The starting design was a 121-residue nanobody modelled against the heat shock protein HspQ from Motilimonas.

Target sequence: MTHCKFHMGQLVEHQVHGYRGVIYGVDAAFNLAEQQYQHLLSSGENIMQPWYLVMVDDSNKLAYIAESNLLESDDHEHIRHPMLAYVFAHFNGERYFLNESIH

Starting binder sequence: QVQLVESGGGLVQAGDSLRLSCAASGLTISDYTMGWFRQAPGREREFVASISRSGDTTYGTDSVKGRFAISRDNAKNTMYLQMNSLKPEDTAVYYCAALRKEDAYTILLYWGQGTQVTVSS

Predicted structure:
């Protein structure tokens, strides 16, 4: 059983590129449906770790990021992303909570 | 800002054909691997087909092989999915996607909002 370090609604920072985001999807390993895009990766290394769908702050960008490239964010400012309100209903100053009408 | 807009969906009979289009703005599709995904009610989003940046290489999931053909027109910044011999099991919302590698462990992706395809028996 793969242990996922981060969860839905958590604020994270990209370890290499420095941008913040909010997790809106969690895969315990590289998602099977997205394995057809694995040809974009030069090796199969690290596909067994968790991968996360992230809404990137201050943009309309989405990213699919391996766990090894994410850090918990110490910056708790709101995320600005056009899709945010479609997925999340509430921010408590620390993390986002899902809209129960949308899975 | 980036937008992917699907069109061409609708209600058809089994055995019919449909052609889906995905028009992009805010990005140049020649820089991206483009793909189609679909999601039926109560199921996870699944891969349908993808096409390389140049159009030279295509992939298609086994259930659509020989029936669906993906193509791209980089000059029009548009991708297509030709769907032939449609079956009720092809009923789903079809999503356009644009993907490229940012680094070894990061894939940038953009999704369209989807177009409904319904195939009645």
């Amino acid at each position: 059983m793969t242990h996922c370090k981060f969860h839905m609604g958590q604020l994270v920072e990209h370890q290499v590129h420095g941008y913040r985001g909010v997790i809106y999807g969690v895969d315990a390993a590289f998602n099977l449906a997205e394995q057809q895009y694995q040809h974009l990766l030069s090796s199969g290394e690290n596909i067994m770790q968790p991968w996360y769908l992230v809404m990137v702050d201050d943009s309309n960008k989405l990213a699919y990021i391996a766990e090894s490239n994410l850090l918990e964010s110490d910056d708790h400012e709101h995320i600005r992303h056009p899709m945010l309100a479609y997925v999340f209903a509430h921010f408590n100053g620390e993390r986002y909570f899902l809209n129960e009408s949308i899975h | 800002q980036v937008q992917l807009v699907e069109s061409g969906g609708g209600l058809v009979q089994a055995g019919d054909s449909l052609r889906l289009s995905c028009a992009a703005s805010g990005l140049t599709i020649s820089d991206y691997t483009m793909g189609w995904f679909r999601q039926a009610p109560g199921r996870e989003r699944e891969f349908v087909a993808s096409i390389s940046r140049s159009g030279d290489t295509t992939y298609g999931t086994d259930s659509v092989k020989g029936r669906f053909a993906i193509s791209r027109d980089n000059a029009k910044n548009t991708m297509y999915l030709q769907m032939n011999s449609l079956k009720p099991e092809d009923t789903a919302v079809y999503y356009c996607a644009a993907l490229r590698k940012e680094d070894a462990y990061t894939i940038l992706l953009y999704w369209g909002q989807g177009t409904q395809v319904t195939v009645s028996s």

All structures and binding outcomes described here came from computation, not from experiment. Residues are numbered sequentially along each chain, without an antibody numbering scheme.

The binder met the target mainly through its third variable loop, CDR3. Binder Y105, I107 and L109 formed backbone-to-backbone hydrogen bonds with A66, Y64 and L62 of a target strand, while binder E102, D103 and T106 hydrogen-bonded to a polar patch comprising target H14, H17, Y19 and N69. In the framework, Q1 and V2 met target N60, and F47 rested on target A33 and Q36. Each step mutated the current lead, initially this design, and was compared with it.

## Step 1: L99P and Y105S

Two CDR3 residues were replaced: L99, which lay against target Y37, and Y105, which touched target N46, A66 and N69 and hydrogen-bonded to the first two. The modelled interaction got weaker, and no reliable pose emerged. Proline may have distorted the base of the loop, but its effect could not be separated from that of serine.

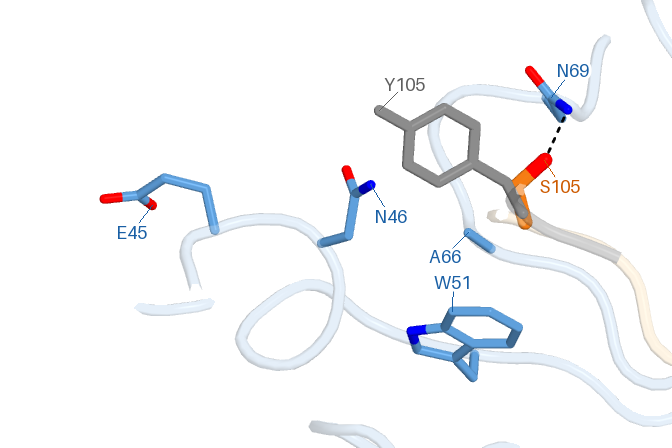
Y105S is shown with the old side chain in gray, the new one in orange, and target residues including N46, A66 and N69 in blue. The close-ups each come from a single predicted structure, whose polar contacts are dashed; a bond that most other predictions lack is treated as absent in the text.

## Step 2: T106H

Histidine replaced T106, the CDR3 residue hydrogen-bonded to target H14 and N69. The mutation was computed to be highly unfavorable. The binder could not be placed with confidence, possibly because an imidazole ring did not fit where a small hydroxyl-bearing side chain had sat between polar partners.

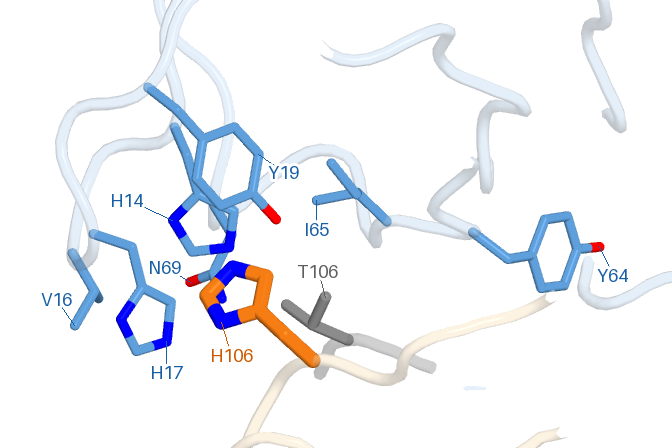
T106H is overlaid on the earlier pose near target H14, H17 and N69.

## Step 3: Y105W

Binder Y105, lying against target N46, A66 and N69, was enlarged to tryptophan. This weakened the modelled interaction and left the pose uncertain. The broader indole may have been difficult to accommodate beside the target's two asparagines.

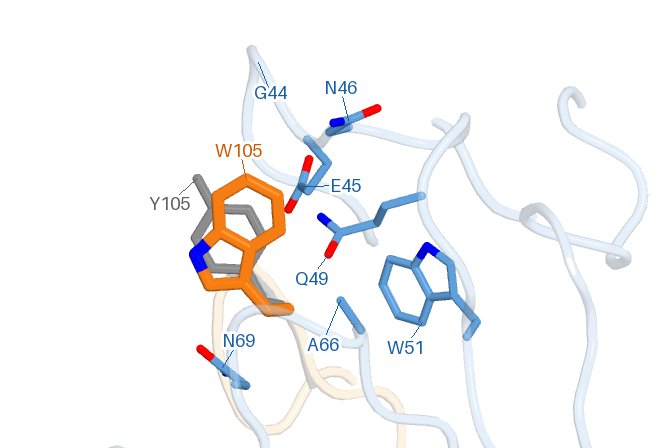
Y105W is shown with target N46, W51, A66 and N69.

## Step 4: I107G

The mutation removed the side chain of CDR3 residue I107, which rested on target F30 and Y64. The modelled interaction got much weaker, with no dependable pose. Glycine probably gave up hydrophobic contact with those rings and loosened the backbone that paired with target Y64.

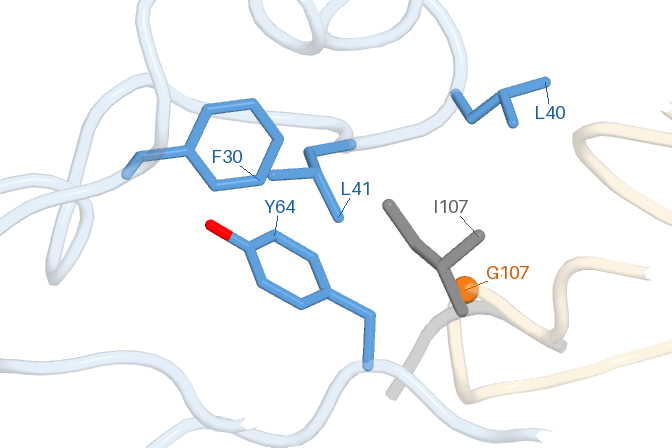
I107G is laid onto the earlier pose beside target F30, L40, L41 and Y64.

## Step 5: S50W and Y110F

This step changed S50 in CDR2, which had no consistent target contact, and Y110 in CDR3, which only grazed target N60 and K61. Together the mutations were computed to be unfavorable, and the binder's placement was unresolved. Either the added bulk of tryptophan or the loss of the tyrosine hydroxyl could have been responsible.

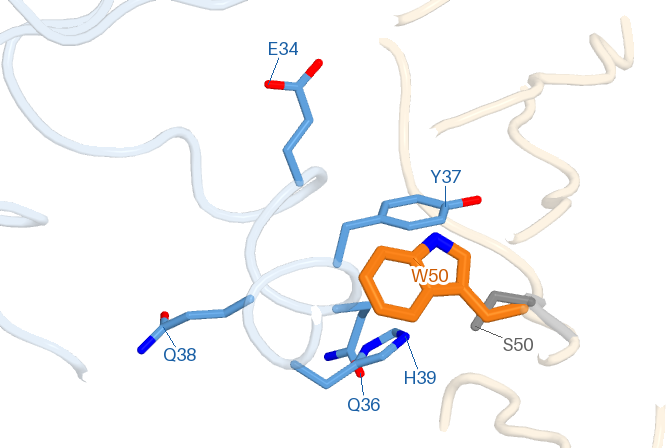
S50W is superimposed on the earlier pose near target Q36, Y37 and H39.

## Step 6: S50Y

Binder S50, which lacked a steady partner on the target, was changed on its own to tyrosine. A weaker modelled interaction resulted, without a trustworthy pose. The original contacts did not explain this, although both substitutions tried here were consistent with limited room for an aromatic ring.

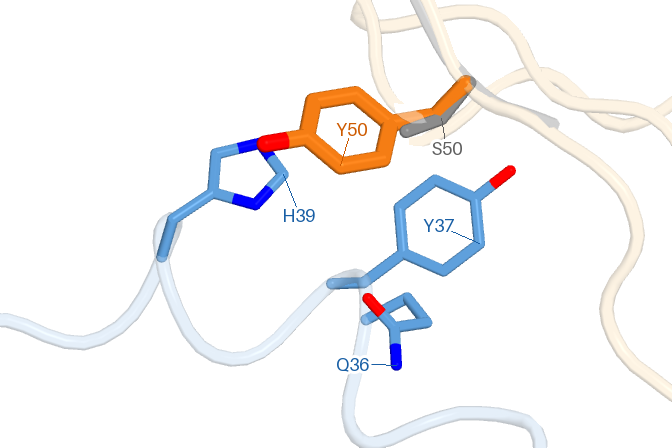
S50Y is overlaid on the earlier pose with target Q36, Y37 and H39.

## Step 7: D103Q

Glutamine replaced D103, a CDR3 residue hydrogen-bonded to H17 in a target loop. The modelled interaction became far weaker, and no convincing arrangement was found. Glutamine can also form hydrogen bonds, so the site probably depended on aspartate's shorter reach, its negative charge, or both.

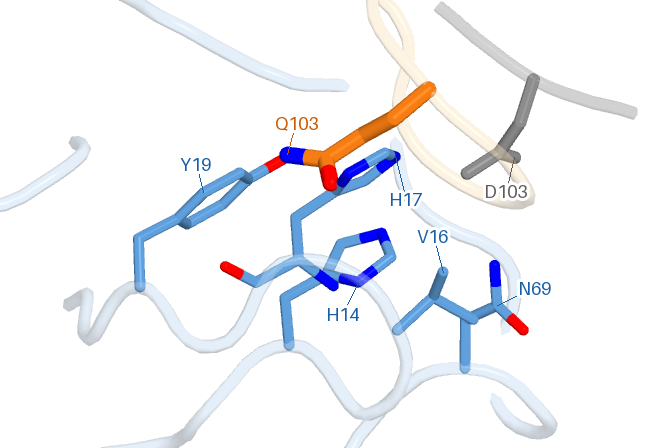
D103Q is placed on the earlier pose near target H14, H17 and N69.

## Step 8: L108Y

CDR3 residue L108, which leaned on target K61, became tyrosine. This was computed to be strongly unfavorable, and new contacts could not be assigned. A large, rigid ring may have disturbed the backbone pairing made by the binder residues on either side.

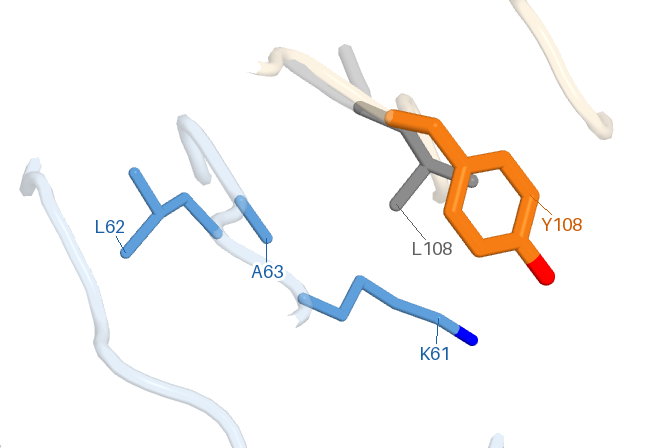
L108Y is laid onto the earlier pose beside target K61, L62 and A63.

## Step 9: K101F and L109I

Both mutations lay in CDR3, where K101 touched target L40 and hydrogen-bonded to its backbone, and L109 sat against target L62 and Y64. The modelled interaction was essentially unchanged, so the starting design remained the current lead.

Binder F101 contacted target L40 and L41 without the hydrogen bond. Binder I109 kept the backbone bond to target L62 but packed only against Y64, and binder L108 lost contact with target K61. Gains and losses may have offset one another.

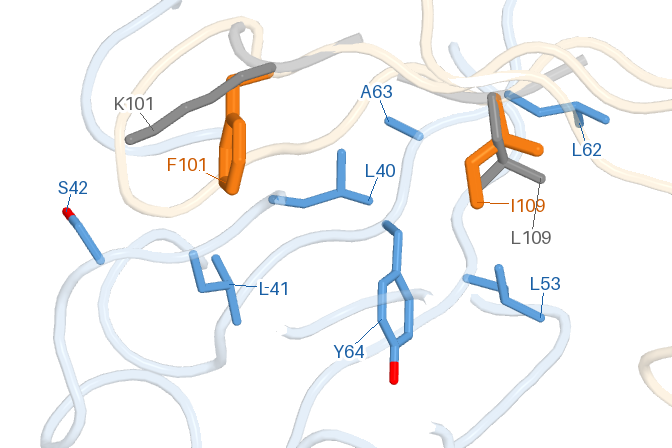
K101F and L109I are shown with target L40, L41, L62 and Y64.

## Step 10: L109A

Binder L109 was shortened to alanine, trimming the side chain that met target L62 and Y64. The modelled interaction weakened and the pose became doubtful. Because alanine can make the same backbone bond, lost nonpolar contact was the likelier cause.

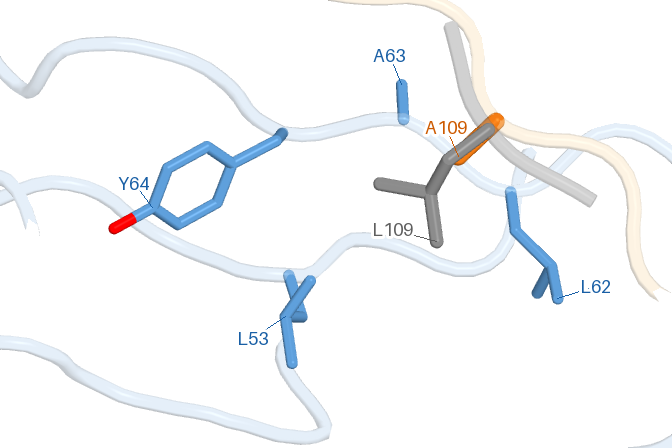
L109A is shown with target L53, L62, A63 and Y64.

## Step 11: L109F

The same leucine, in contact with target L62 and Y64, was next exchanged for phenylalanine. The modelled interaction got much stronger, and this variant became the current lead.

Binder F109 retained the backbone bond to target L62 and now lay against target L53, L62 and A63. The larger, flat side chain probably covered this hydrophobic surface more fully, reaching target L53 where leucine had not.

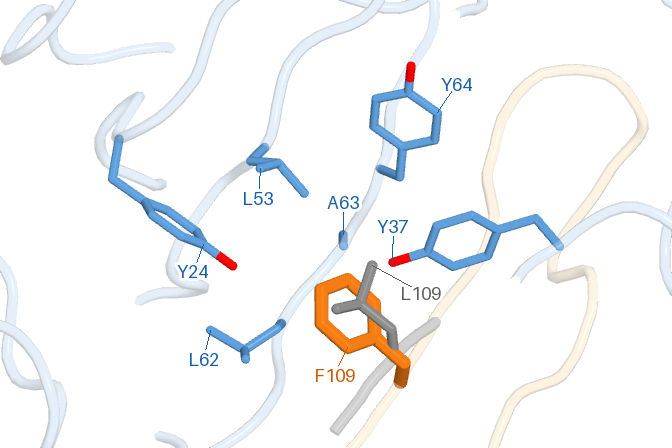
L109F is shown among target Y24, Y37, L53, L62, A63 and Y64.

## Step 12: Y105N

Asparagine replaced binder Y105, which in the current lead touched target N46, A66 and N69. The mutation was computed to be favorable and was carried forward with L109F.

Binder N105 kept both the backbone bond and the packing with target A66 but gave up the other contacts. The contacts alone therefore did not explain the gain. A compact amide may have suited this polar edge better than an aromatic ring.

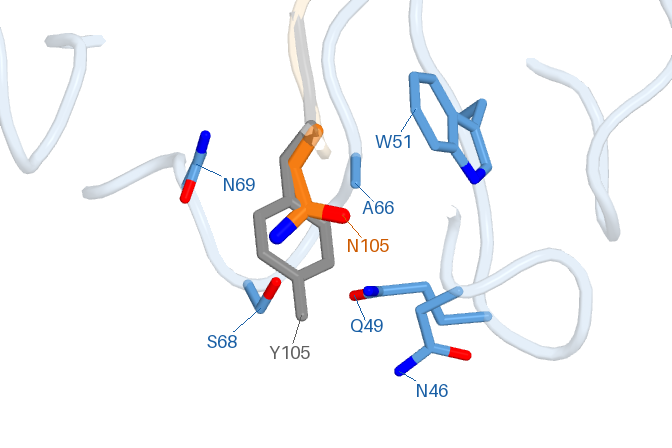
Y105N is shown with target N46, A66, S68 and N69.

## Step 13: F109L

Binder F109, seated on target L53, L62 and A63, was returned to leucine with N105 in place. The modelled interaction got weaker, and phenylalanine was retained.

Leucine preserved the contacts with target L62 and A63 but missed L53. Elsewhere, binder S50 lost a hydrogen bond to target H39, and binder K101 and L108 lost their packing against target L40 and A63, respectively. The ring thus appeared to help seat the wider interface.

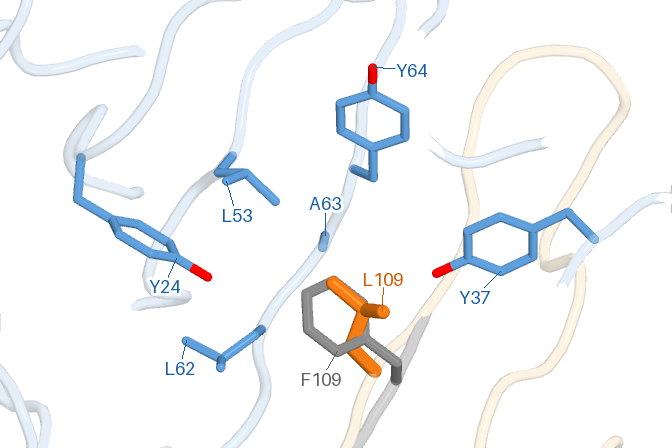
F109L is shown with target L53, L62, A63 and Y64.

## Step 14: L99A and L108V

Two CDR3 leucines were made smaller: L99, then touching target Y37 and L40, and L108, touching target K61 and A63. The pair strengthened the modelled interaction, and both mutations joined the current lead.

Binder A99 only brushed target L40, V108 stayed against target K61, and binder E102 gained a salt bridge to that lysine. Smaller side chains may have allowed the opposite charges to approach, although neither mutation was tested alone.

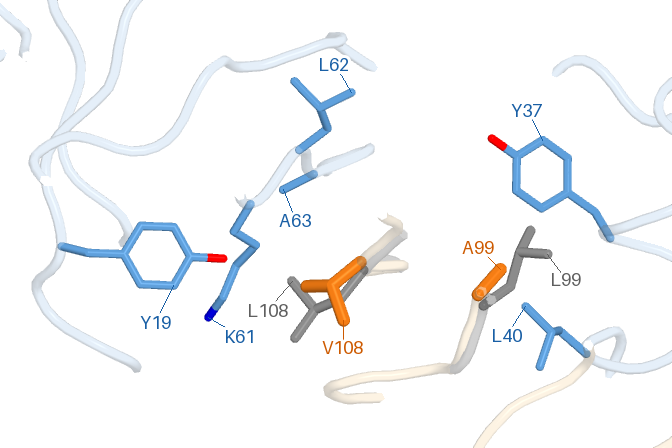
L99A and L108V are shown with target Y37, L40, K61 and A63.

## Step 15: D103Y

Tyrosine was introduced at binder D103, which by now hydrogen-bonded to both H17 and N69 of the target. The change was computed to be very unfavorable and yielded no credible pose. As with glutamine, the result suggested that this polar patch preferred a short, acidic side chain.

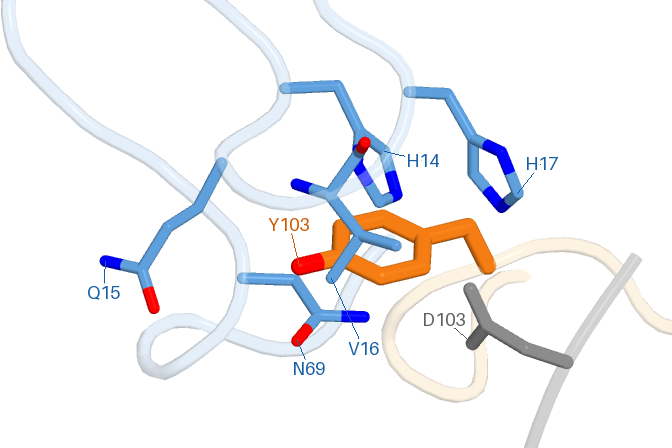
D103Y is superimposed on the earlier pose near target H14, H17 and N69.

## Step 16: A104G and I107V

Each mutation removed one carbon from CDR3. Binder A104 had only skimmed target E45 and W51, whereas I107 lay against target F30, L40 and Y64. The modelled interaction got much weaker, and neither change was kept.

Binder G104 still skimmed the same residues. Binder V107 kept its backbone bond to target Y64 but traded its packing partners for target L41, and binder T33, S50 and S52 all lost contact with target H39. Poorer hydrophobic filling would agree with the I107G result, though added flexibility from G104 could also have contributed.

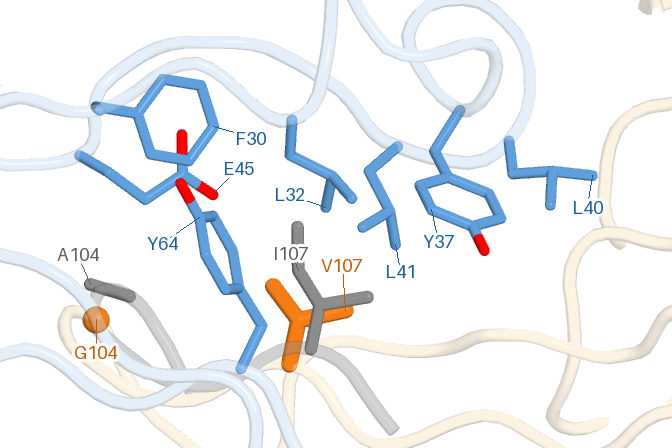
A104G and I107V are shown with target F30, L40, L41, E45 and Y64.

## Step 17: E102V and F109Y

Valine replaced binder E102, which touched target H17, hydrogen-bonded to Y19 and formed the salt bridge with K61. Tyrosine replaced binder F109 over target L53, L62 and A63. The combination was computed to be highly unfavorable, leaving no reliable model of the complex. Removing the carboxylate, pressing a hydroxyl onto a nonpolar surface, or both could have caused the loss.

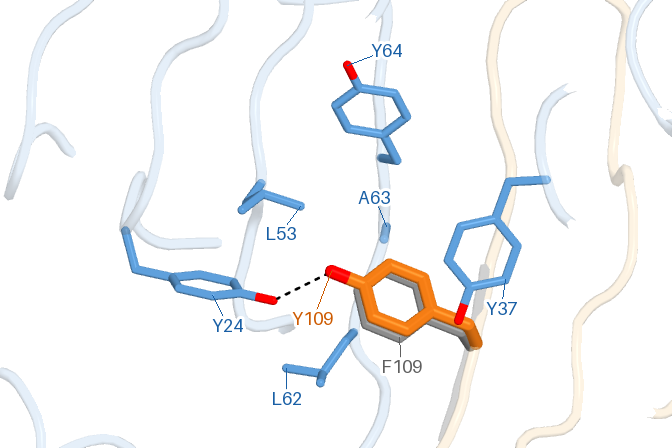
F109Y is shown with target Y24, L53, L62 and A63.

## Step 18: T33N and V108D

The mutations altered T33 in CDR1, which rested on target H39, and V108 in CDR3, which rested on target K61. The modelled interaction weakened sharply, and the binder's position was uncertain. Although aspartate can pair with lysine, here it may have sacrificed nonpolar contact or repelled binder E102. The contribution of T33N was not isolated.

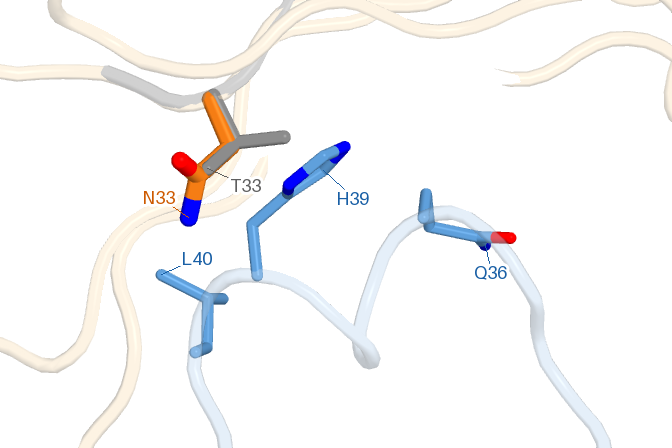
T33N is overlaid on the earlier pose beside target Q36, H39 and L40.

## Step 19: T106Y

Binder T106, still hydrogen-bonded to target H14 and N69, became tyrosine. The mutation was computed to be strongly unfavorable, and no secure pose was obtained. Together with T106H, this pointed to a confined polar site with little room for a ring.

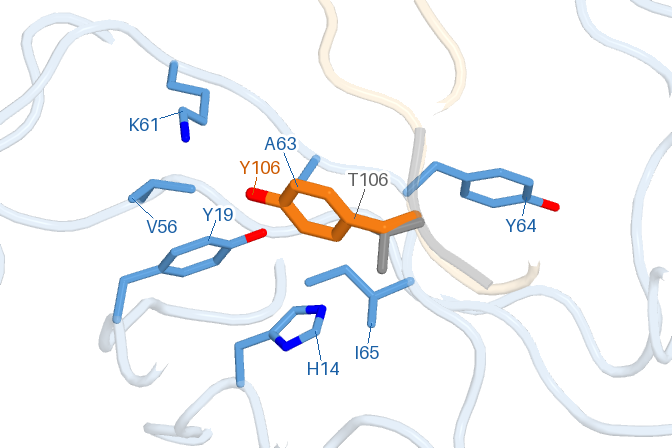
T106Y is laid onto the earlier pose near target H14, Y19, A63 and I65.

## The final design and what the predictions favored

The best design was the lead from step 14, carrying L99A, Y105N, L108V and L109F. Its modelled interaction was much stronger than that of the starting design, and its interface was predicted with confidence.

Final binder sequence: QVQLVESGGGLVQAGDSLRLSCAASGLTISDYTMGWFRQAPGREREFVASISRSGDTTYGTDSVKGRFAISRDNAKNTMYLQMNSLKPEDTAVYYCAAARKEDANTIVFYWGQGTQVTVSS

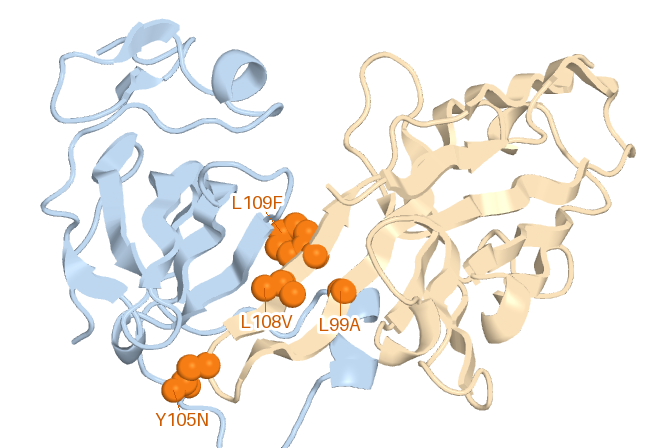
The whole final complex is shown with the target in pale blue, the binder in pale orange, and side chains that differ from the start as orange spheres.

The predictions favored a CDR3 that paired its backbone with target L62, Y64 and A66 and anchored that pairing with hydrophobic side chains. Phenylalanine at binder position 109, reaching target L53, gave the clearest single gain. Isoleucine at 107 suited the surface formed by target F30, L40 and Y64.

On the polar side, the preferred binder residues were aspartate at 103 for target H17 and N69, threonine at 106 for target H14 and N69, and asparagine at 105. Alanine at 99 and valine at 108 were favored as a pair, alongside a glutamate at 102 that engaged target Y19 and K61. Outside CDR3, binder T33, S50, S52, T57 and Y59 gathered around target H39.

The predictions argued against rings at binder positions 50, 103, 106 and 108, glutamine at 103, tryptophan at 105, and stripping back the side chains at 107 or 109. Proline at 99, valine at 102, aspartate at 108 and tyrosine at 109 appeared only in unfavorable pairs, so the case against each was less certain. Overall, added bulk was favored where it reached more of the target's hydrophobic surface, while the polar sites favored compact side chains.